# Nanobody design against an IDEAL domain-containing protein

The target is an IDEAL domain-containing protein from Bacillales.

Target sequence: MSLTEYNAKYEYIIRSNISDRQKALKLADLMSDMEGHLRNDIGEHRNKEAHALYKKISLLSSLL

Starting nanobody, numbered sequentially along the chain: QVQLVESGGGLVQAGDSLRLSCAASGRNVSLYKMGWFRQAPGKERERVASIYVDGGSTDYADSVKGRFTISRDNAKRTLYLQMNTLKPEDTAVYYCAAADEYLNMYWGQGTQVTVSS

Co-folded model of the target and the binder:
Amino acid sequence: MSLTEYNAKYEYIIRSNISDRQKALKLADLMSDMEGHLRNDIGEHRNKEAHALYKKISLLSSLL
Amino acid sequence: QVQLVESGGGLVQAGDSLRLSCAASGRNVSLYKMGWFRQAPGKERERVASIYVDGGSTDYADSVKGRFTISRDNAKRTLYLQMNTLKPEDTAVYYCAAADEYLNMYWGQGTQVTVSS
């Protein structure tokens, strides 16, 4: 899954008409999917953006 | 437009207590989820505690459970973190955070807490 697709899934979750707890669960699932992608990274500059998105999602999810 | 301003940090000894405050301003800020995060040198920013709008649902990082207490006073638009039995490992910049209804996050500038042994 590409960074663009991860961003789209994140935005879809955030804008859904579901509870914040349900959003937190879906964001946790998204983070789990991203962890596999991030583990396969080999230090390219583009992958920095994927790590930044992961960190943003992690911080928000931990508040919900 | 949300502004968050932390206060109450300082230099203390291990075993001491501190109380942090976060003054929040902005439309509907009393309806926002809020929490405390911290960042130690060389480490990622981490959640310390969070509290829901109703003040009843709280969550804590394992490292602070039983020692720290988050609370909020919606009339004063203030979030608190009571930190008891402080340890050198608690040394960090502490940040107040809030999430609005669209889940945009807002951050304060941070307040330094330093715990010496």

All structures and binding outcomes here are computed predictions, with no affinity measurements behind them.

## Round 1: G35A

Binder Gly35, in CDR1, only grazes target Leu63. G35A is predicted to leave the nanobody an about equally good binder, so the starting design remains the current lead. Ala35 also grazes Leu63, and binder Ala99 now rests against it. Binder Lys33 trades its salt bridge with target Asp20 for hydrogen bonds to the Leu63 and Leu64 backbone, changes that may offset each other.

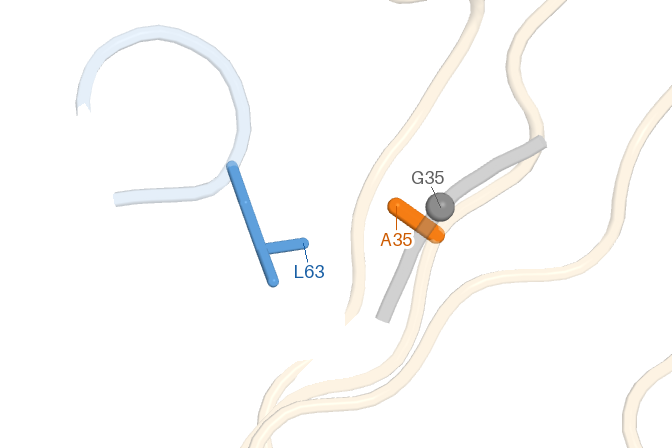
G35A near target Leu63, with the old side chain in gray, the new one in orange and target residues in blue. These views use one predicted model apiece and draw its polar contacts as dashes; the text follows the consensus of the predictions, so the two can differ.

## Round 2: K33Y and A99L

Binder Lys33 contacts target Leu64 and forms a salt bridge with Asp20, while Ala99 in CDR3 skims target Leu60 and Leu63. Built from the current lead, the K33Y/A99L variant is predicted to be much the weaker binder and is dropped. It cannot be placed reliably on the target. Lost charge or added bulk could be responsible.

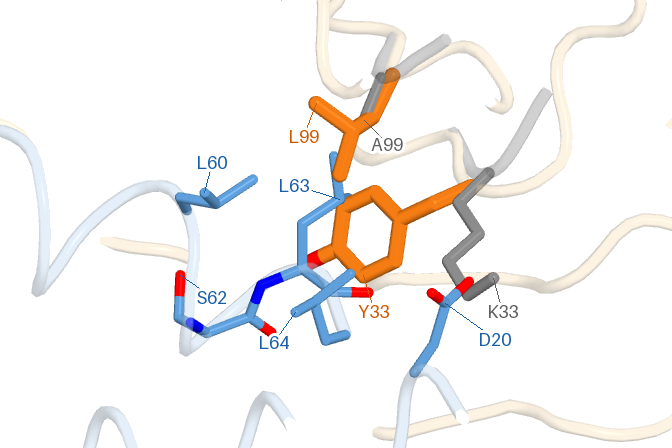
K33Y and A99L, laid onto the earlier design's pose, with target Asp20, Leu60, Leu63 and Leu64.

## Round 3: G35I and A99V

Binder Gly35 and Ala99 both lightly touch target Leu63, and Ala99 also reaches Leu60. Should G35I and A99V be made, predicted recognition of the target deteriorates sharply, so neither is kept. The binding geometry becomes uncertain. Although hydrophobic residues generally suit leucines, these branched side chains may together need more room than is available.

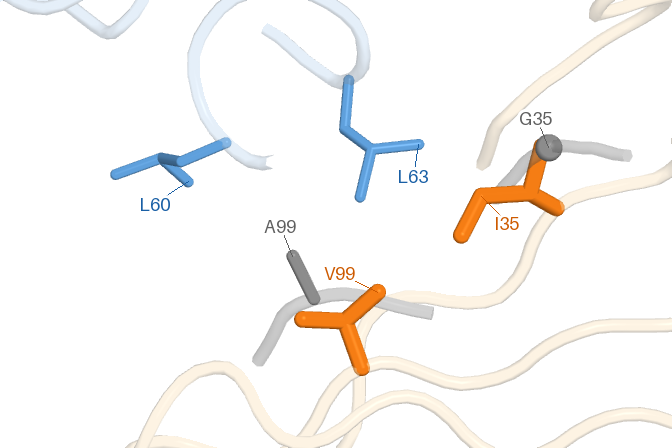
G35I and A99V with target Leu60 and Leu63.

## Round 4: G35N

G35N alone places a polar amide where the binder's glycine grazes target Leu63. With G35N, the modelled complex seems far more loosely bound, and the current lead stands. No dependable arrangement emerges. Since alanine is tolerated, asparagine is probably too large or too polar for this spot.

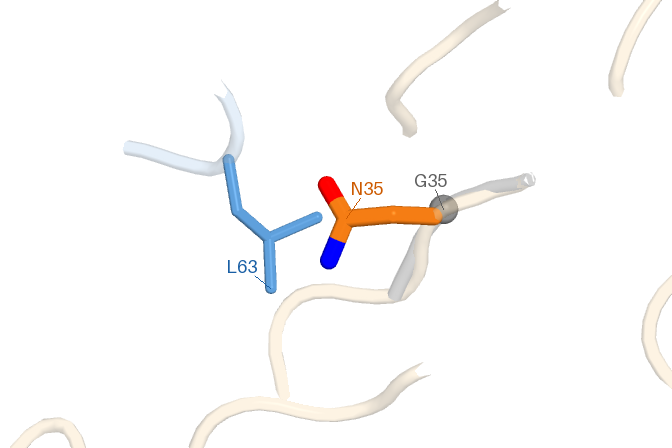
G35N, laid onto the earlier design's pose, beside target Leu63.

## Round 5: S50Y

Binder Ser50, in CDR2, makes marginal contact with target Ser62 and Leu63. On this prediction, S50Y makes binding weaker, and it is set aside. The variant's position on the target is unresolved. A rigid aromatic ring may fit poorly against the end of the target helix.

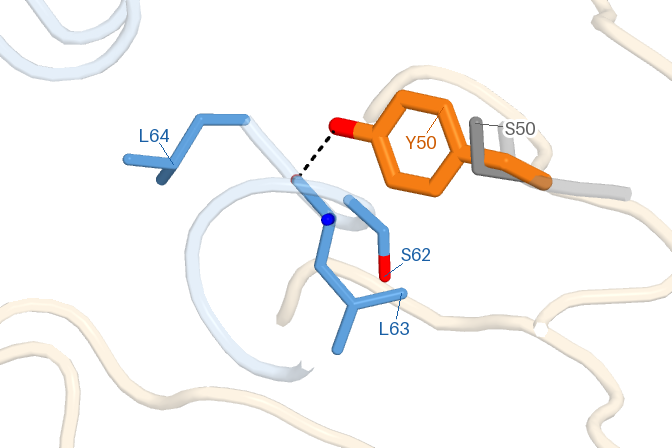
S50Y with target Ser62, Leu63 and Leu64.

## Round 6: D54S and E101Q

These replacements remove two negative charges from the binder, at Asp54 in CDR2 and Glu101 in CDR3, neither of which contacts the target steadily. Variant D54S/E101Q behaves in the model much like the current lead, which is retained. The new residues also lack lasting contacts, which probably explains the indifference.

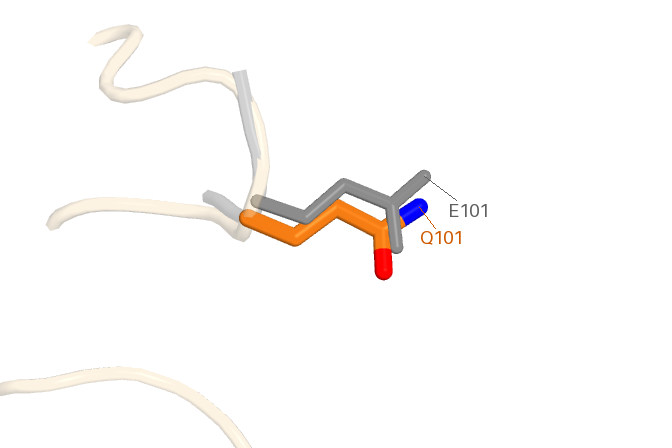
E101Q, with no target residue close enough to be drawn.

## Round 7: K33F

K33F puts an uncharged ring in place of the binder lysine that meets target Asp20 and Leu64. It leaves the nanobody a weaker predicted binder and is not adopted. No trustworthy complex is obtained. Phenylalanine can form neither the salt bridge nor the alternative hydrogen bonds of round 1, suggesting that lysine's amino group matters.

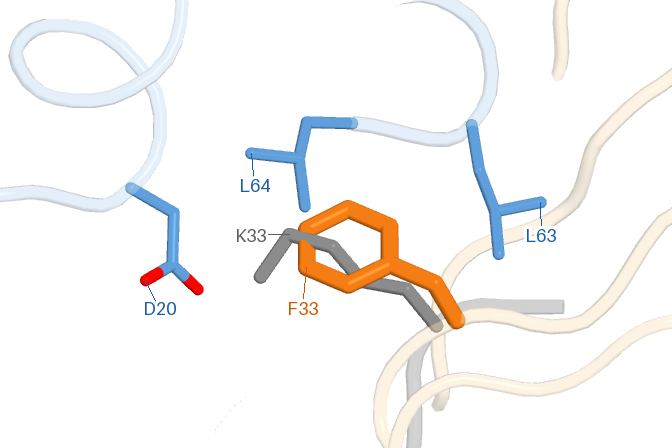
K33F with target Asp20, Leu63 and Leu64.

## Round 8: S50R and A98I

Binder Ser50 skims target Ser62 and Leu63, and Ala98 in CDR3 is just within reach of Leu63. The S50R/A98I variant is predicted to bind more strongly than its parent and becomes the current lead. Arg50 hydrogen-bonds to the Ser62 backbone and lies against Leu63, while Ile98 still only grazes Leu63. Arginine's flexible chain may fit where tyrosine does not, but the gain cannot be assigned to either replacement alone.

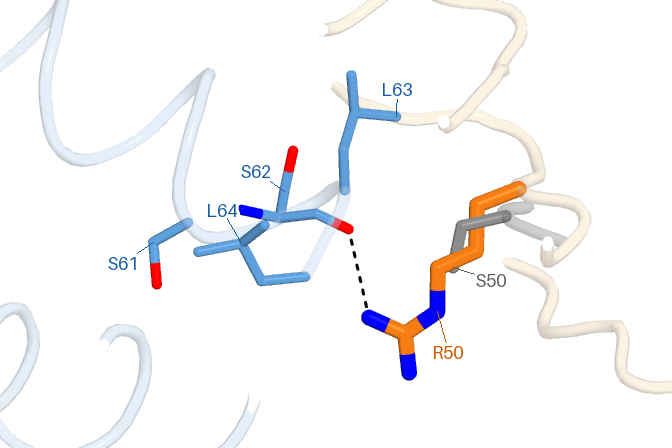
S50R with target Ser61, Ser62, Leu63 and Leu64.

## Round 9: L103Y

Binder Leu103, in CDR3, sits against target Ile14, Leu60 and Leu64. Should L103Y be made, predicted recognition improves, and the replacement joins the current lead. Tyr103 keeps those contacts and extends to target Asp20 and Lys23, hydrogen-bonding to both. Tyrosine likely suits this mixed site because its ring covers the hydrophobic patch while its hydroxyl reaches the charged rim.

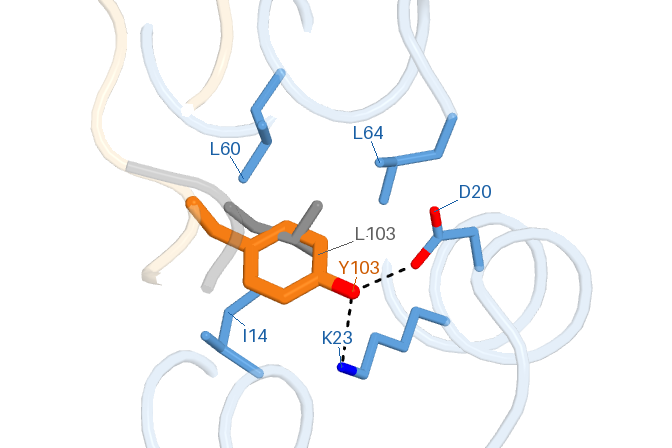
L103Y with target Ile14, Asp20, Lys23, Leu60 and Leu64.

## Round 10: Y102L

The neighboring binder residue, Tyr102, only brushes target Ile14. With Y102L, the modelled complex seems about as tightly bound, and the current lead is unchanged. Leu102 makes the same faint contact, so this position appears peripheral.

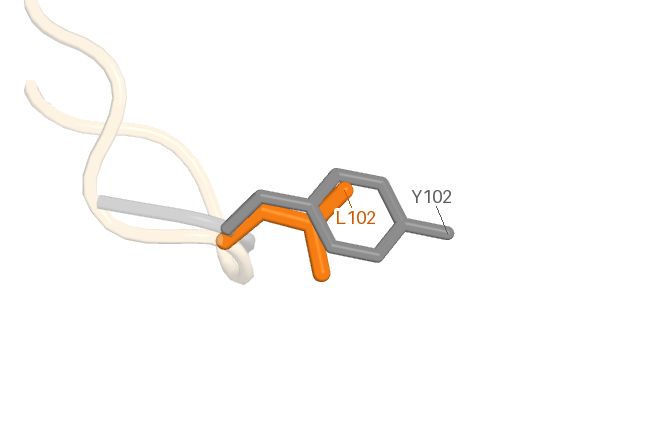
Y102L, with no target residue near enough to be shown.

## Round 11: R50H and Y103H

In the current lead, binder Arg50 rests on target Leu63, and Tyr103 spans the hydrophobic patch and its Asp20 and Lys23 rim. On this prediction, R50H with Y103H makes binding far weaker, and both are discarded. The variant has no well-defined placement. Histidine may be too short at position 103, too rigid at position 50, or both.

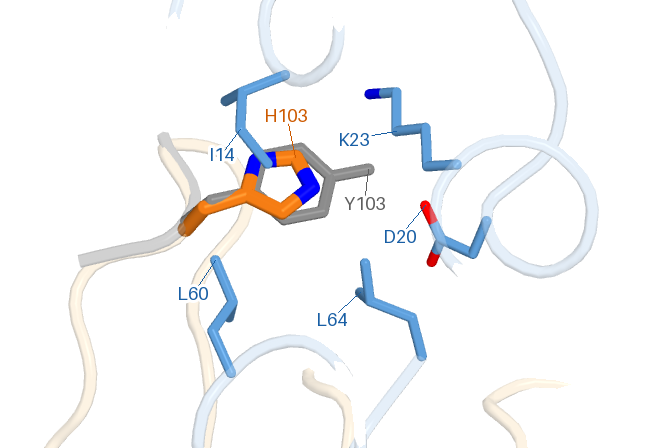
Y103H with target Ile14, Asp20, Lys23, Leu60 and Leu64.

## Round 12: K33Y and Y103Q

Binder Lys33 and Tyr103 each contact target Leu64 and make a polar interaction with Asp20. Variant K33Y/Y103Q behaves as a severely compromised binder in the model and is not carried forward. Its contacts cannot be established. Losing both the lysine's charge and the broad ring at position 103 plausibly undermines this side of the interface.

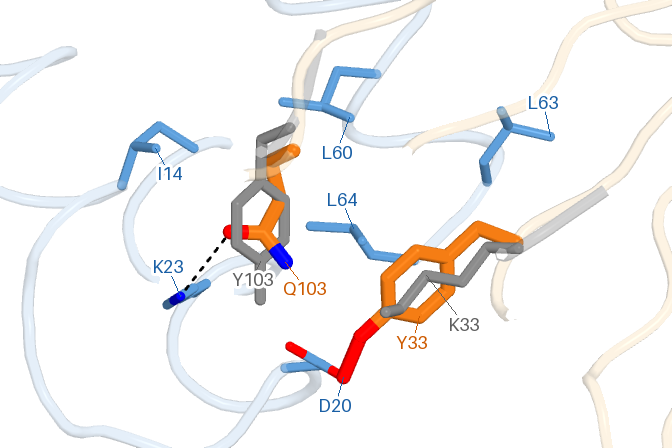
K33Y and Y103Q with target Ile14, Asp20, Lys23, Leu60, Leu63 and Leu64.

## Round 13: Y32H, R50S and G55S

Binder Tyr32 in CDR1 and Gly55 in CDR2 have no persistent target contact, while Arg50 leans on target Leu63. Y32H, R50S and G55S together leave the nanobody a stronger predicted binder, and this variant becomes the current lead.

His32 contacts and hydrogen-bonds to target Asp20, Ser50 only grazes Leu63, and Ser55 makes no steady contact. Binder Lys33 leaves Asp20 and the Leu64 side of its earlier packing to rest on Leu63 and hydrogen-bond to the Leu63 and Leu64 backbone. This rearrangement may explain the gain, though no replacement is isolated. Arg50 is evidently dispensable in this combination.

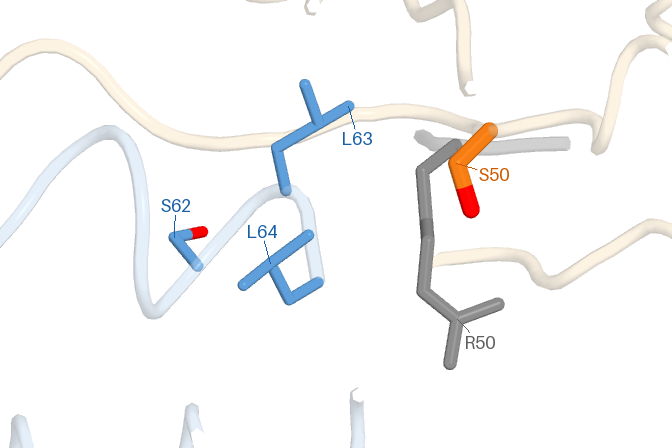
R50S with target Ser62, Leu63 and Leu64.

## Round 14: Y103K and M105I

Binder Tyr103 hydrogen-bonds to target Asp20 and Lys23, and Met105 in CDR3 lies across target Leu59, Leu60 and Leu63. The Y103K/M105I variant is predicted to bind far more weakly than the current lead and is rejected. Its orientation is unreliable. Lysine would bring positive charge near Lys23 and the hydrophobic patch, and isoleucine may lack methionine's reach.

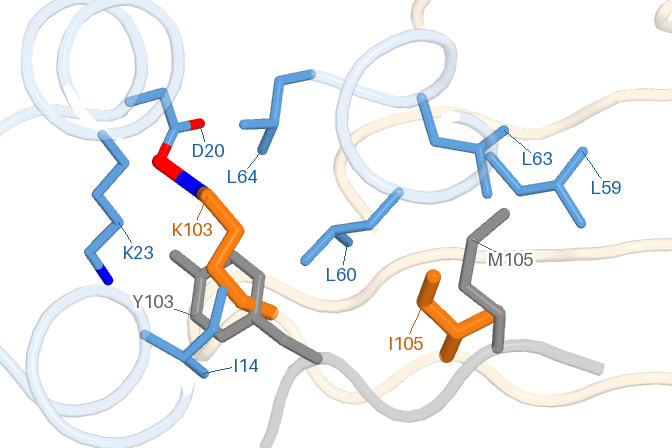
Y103K and M105I with target Ile14, Asp20, Lys23, Leu59, Leu60, Leu63 and Leu64.

## Round 15: H32I and Y103E

Binder His32 and Tyr103 both hydrogen-bond to target Asp20. Should H32I and Y103E be made, predicted recognition deteriorates greatly, so the current lead is kept. No credible binding mode results. Isoleucine's side chain cannot hydrogen-bond, and glutamate might be repelled by Asp20 while covering the hydrophobic patch poorly.

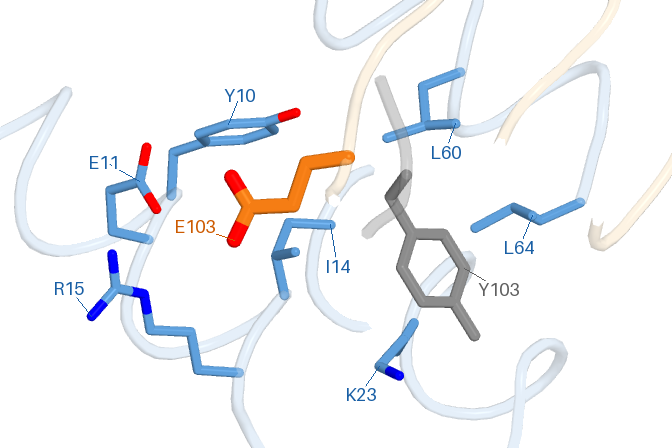
Y103E, laid onto the earlier design's pose, with target residues including Ile14, Lys23, Leu60 and Leu64.

## Round 16: H32Y, Y103L and M105L

Binder His32 engages target Asp20, Tyr103 spans the patch and its rim, and Met105 touches the target's helical leucines. With H32Y, Y103L and M105L, the modelled complex seems more loosely bound, and the variant is set aside.

Tyr32 preserves the Asp20 hydrogen bond, so that interaction does not require histidine. Leu103 keeps Ile14, Leu60 and Leu64 but loses Asp20 and Lys23, mirroring round 9. Leu105 retains only Leu60. The losses at positions 103 and 105 are the likeliest causes.

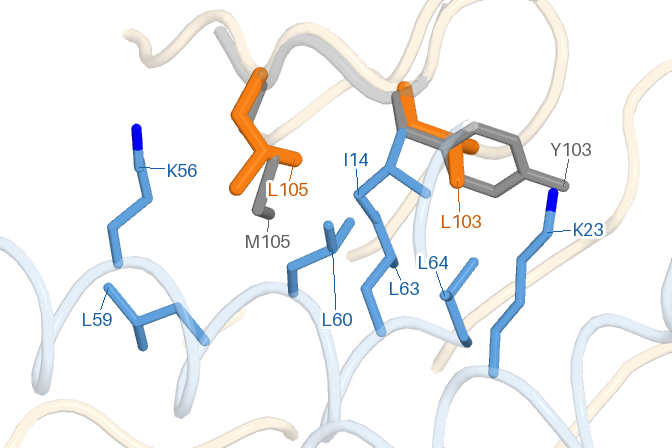
Y103L and M105L with target residues including Ile14, Lys23, Leu59, Leu60, Leu63 and Leu64.

## Round 17: H32K, K33M and G35I

In the binder's CDR1, His32 hydrogen-bonds to target Asp20, Lys33 to the Leu63 and Leu64 backbone, and Gly35 grazes Leu63. On this prediction, H32K, K33M and G35I together make binding far weaker, and none is kept. The complex is too uncertain to show contacts. Methionine lacks lysine's amino group and isoleucine may crowd position 35, so Lys32 cannot be judged separately.

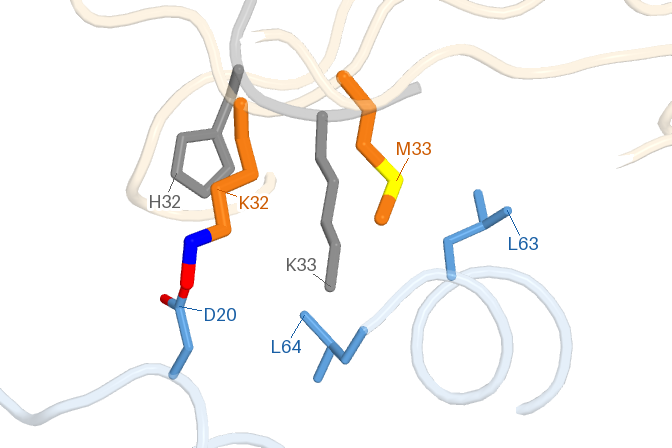
H32K and K33M with target Asp20, Leu63 and Leu64.

## Final design and what the target favors

The best design comes from round 13 and differs from the start by Y32H, G55S, A98I and L103Y, with position 50 back to serine. It is predicted to bind far better than the starting nanobody, through a confidently modelled interface.

Final sequence: QVQLVESGGGLVQAGDSLRLSCAASGRNVSLHKMGWFRQAPGKERERVASIYVDSGSTDYADSVKGRFTISRDNAKRTLYLQMNTLKPEDTAVYYCAIADEYYNMYWGQGTQVTVSS

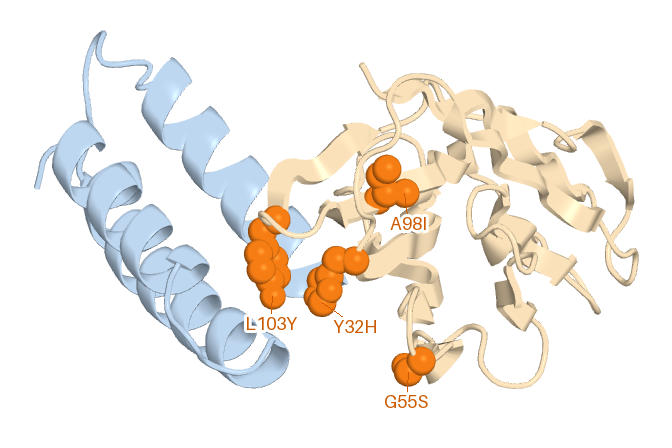
The whole final complex, with the target in pale blue, the binder in pale orange and side chains that differ from the start as orange spheres.

The predictions favor hydrophobic cover for target Leu59, Leu60 and Leu63, supplied chiefly by binder Met105 and framework residues Phe37 and Trp107, with Arg45 also touching Leu59. The clearest preference is for tyrosine at binder position 103, where one side chain covers target Ile14, Leu60 and Leu64 and hydrogen-bonds to Asp20 and Lys23.

Polar partners surround this core. Binder His32 and Tyr52 hydrogen-bond to target Asp20, Lys33 to the Leu63 and Leu64 backbone, and Arg47 to the Ser62 backbone, while Glu44 pairs with target Lys55. Of these binder positions, only 32 and 33 are varied, and the predictions favor a hydrogen-bonding ring at 32 and lysine at 33.

The predictions argue against anything larger than alanine at binder position 35, aromatic rings at 33 or 50, and giving up Tyr103. Enlarging Ala99 or replacing Met105 also looks unfavorable, though only in combination with other replacements. The replacements tried at positions 54, 101 and 102 make little predicted difference.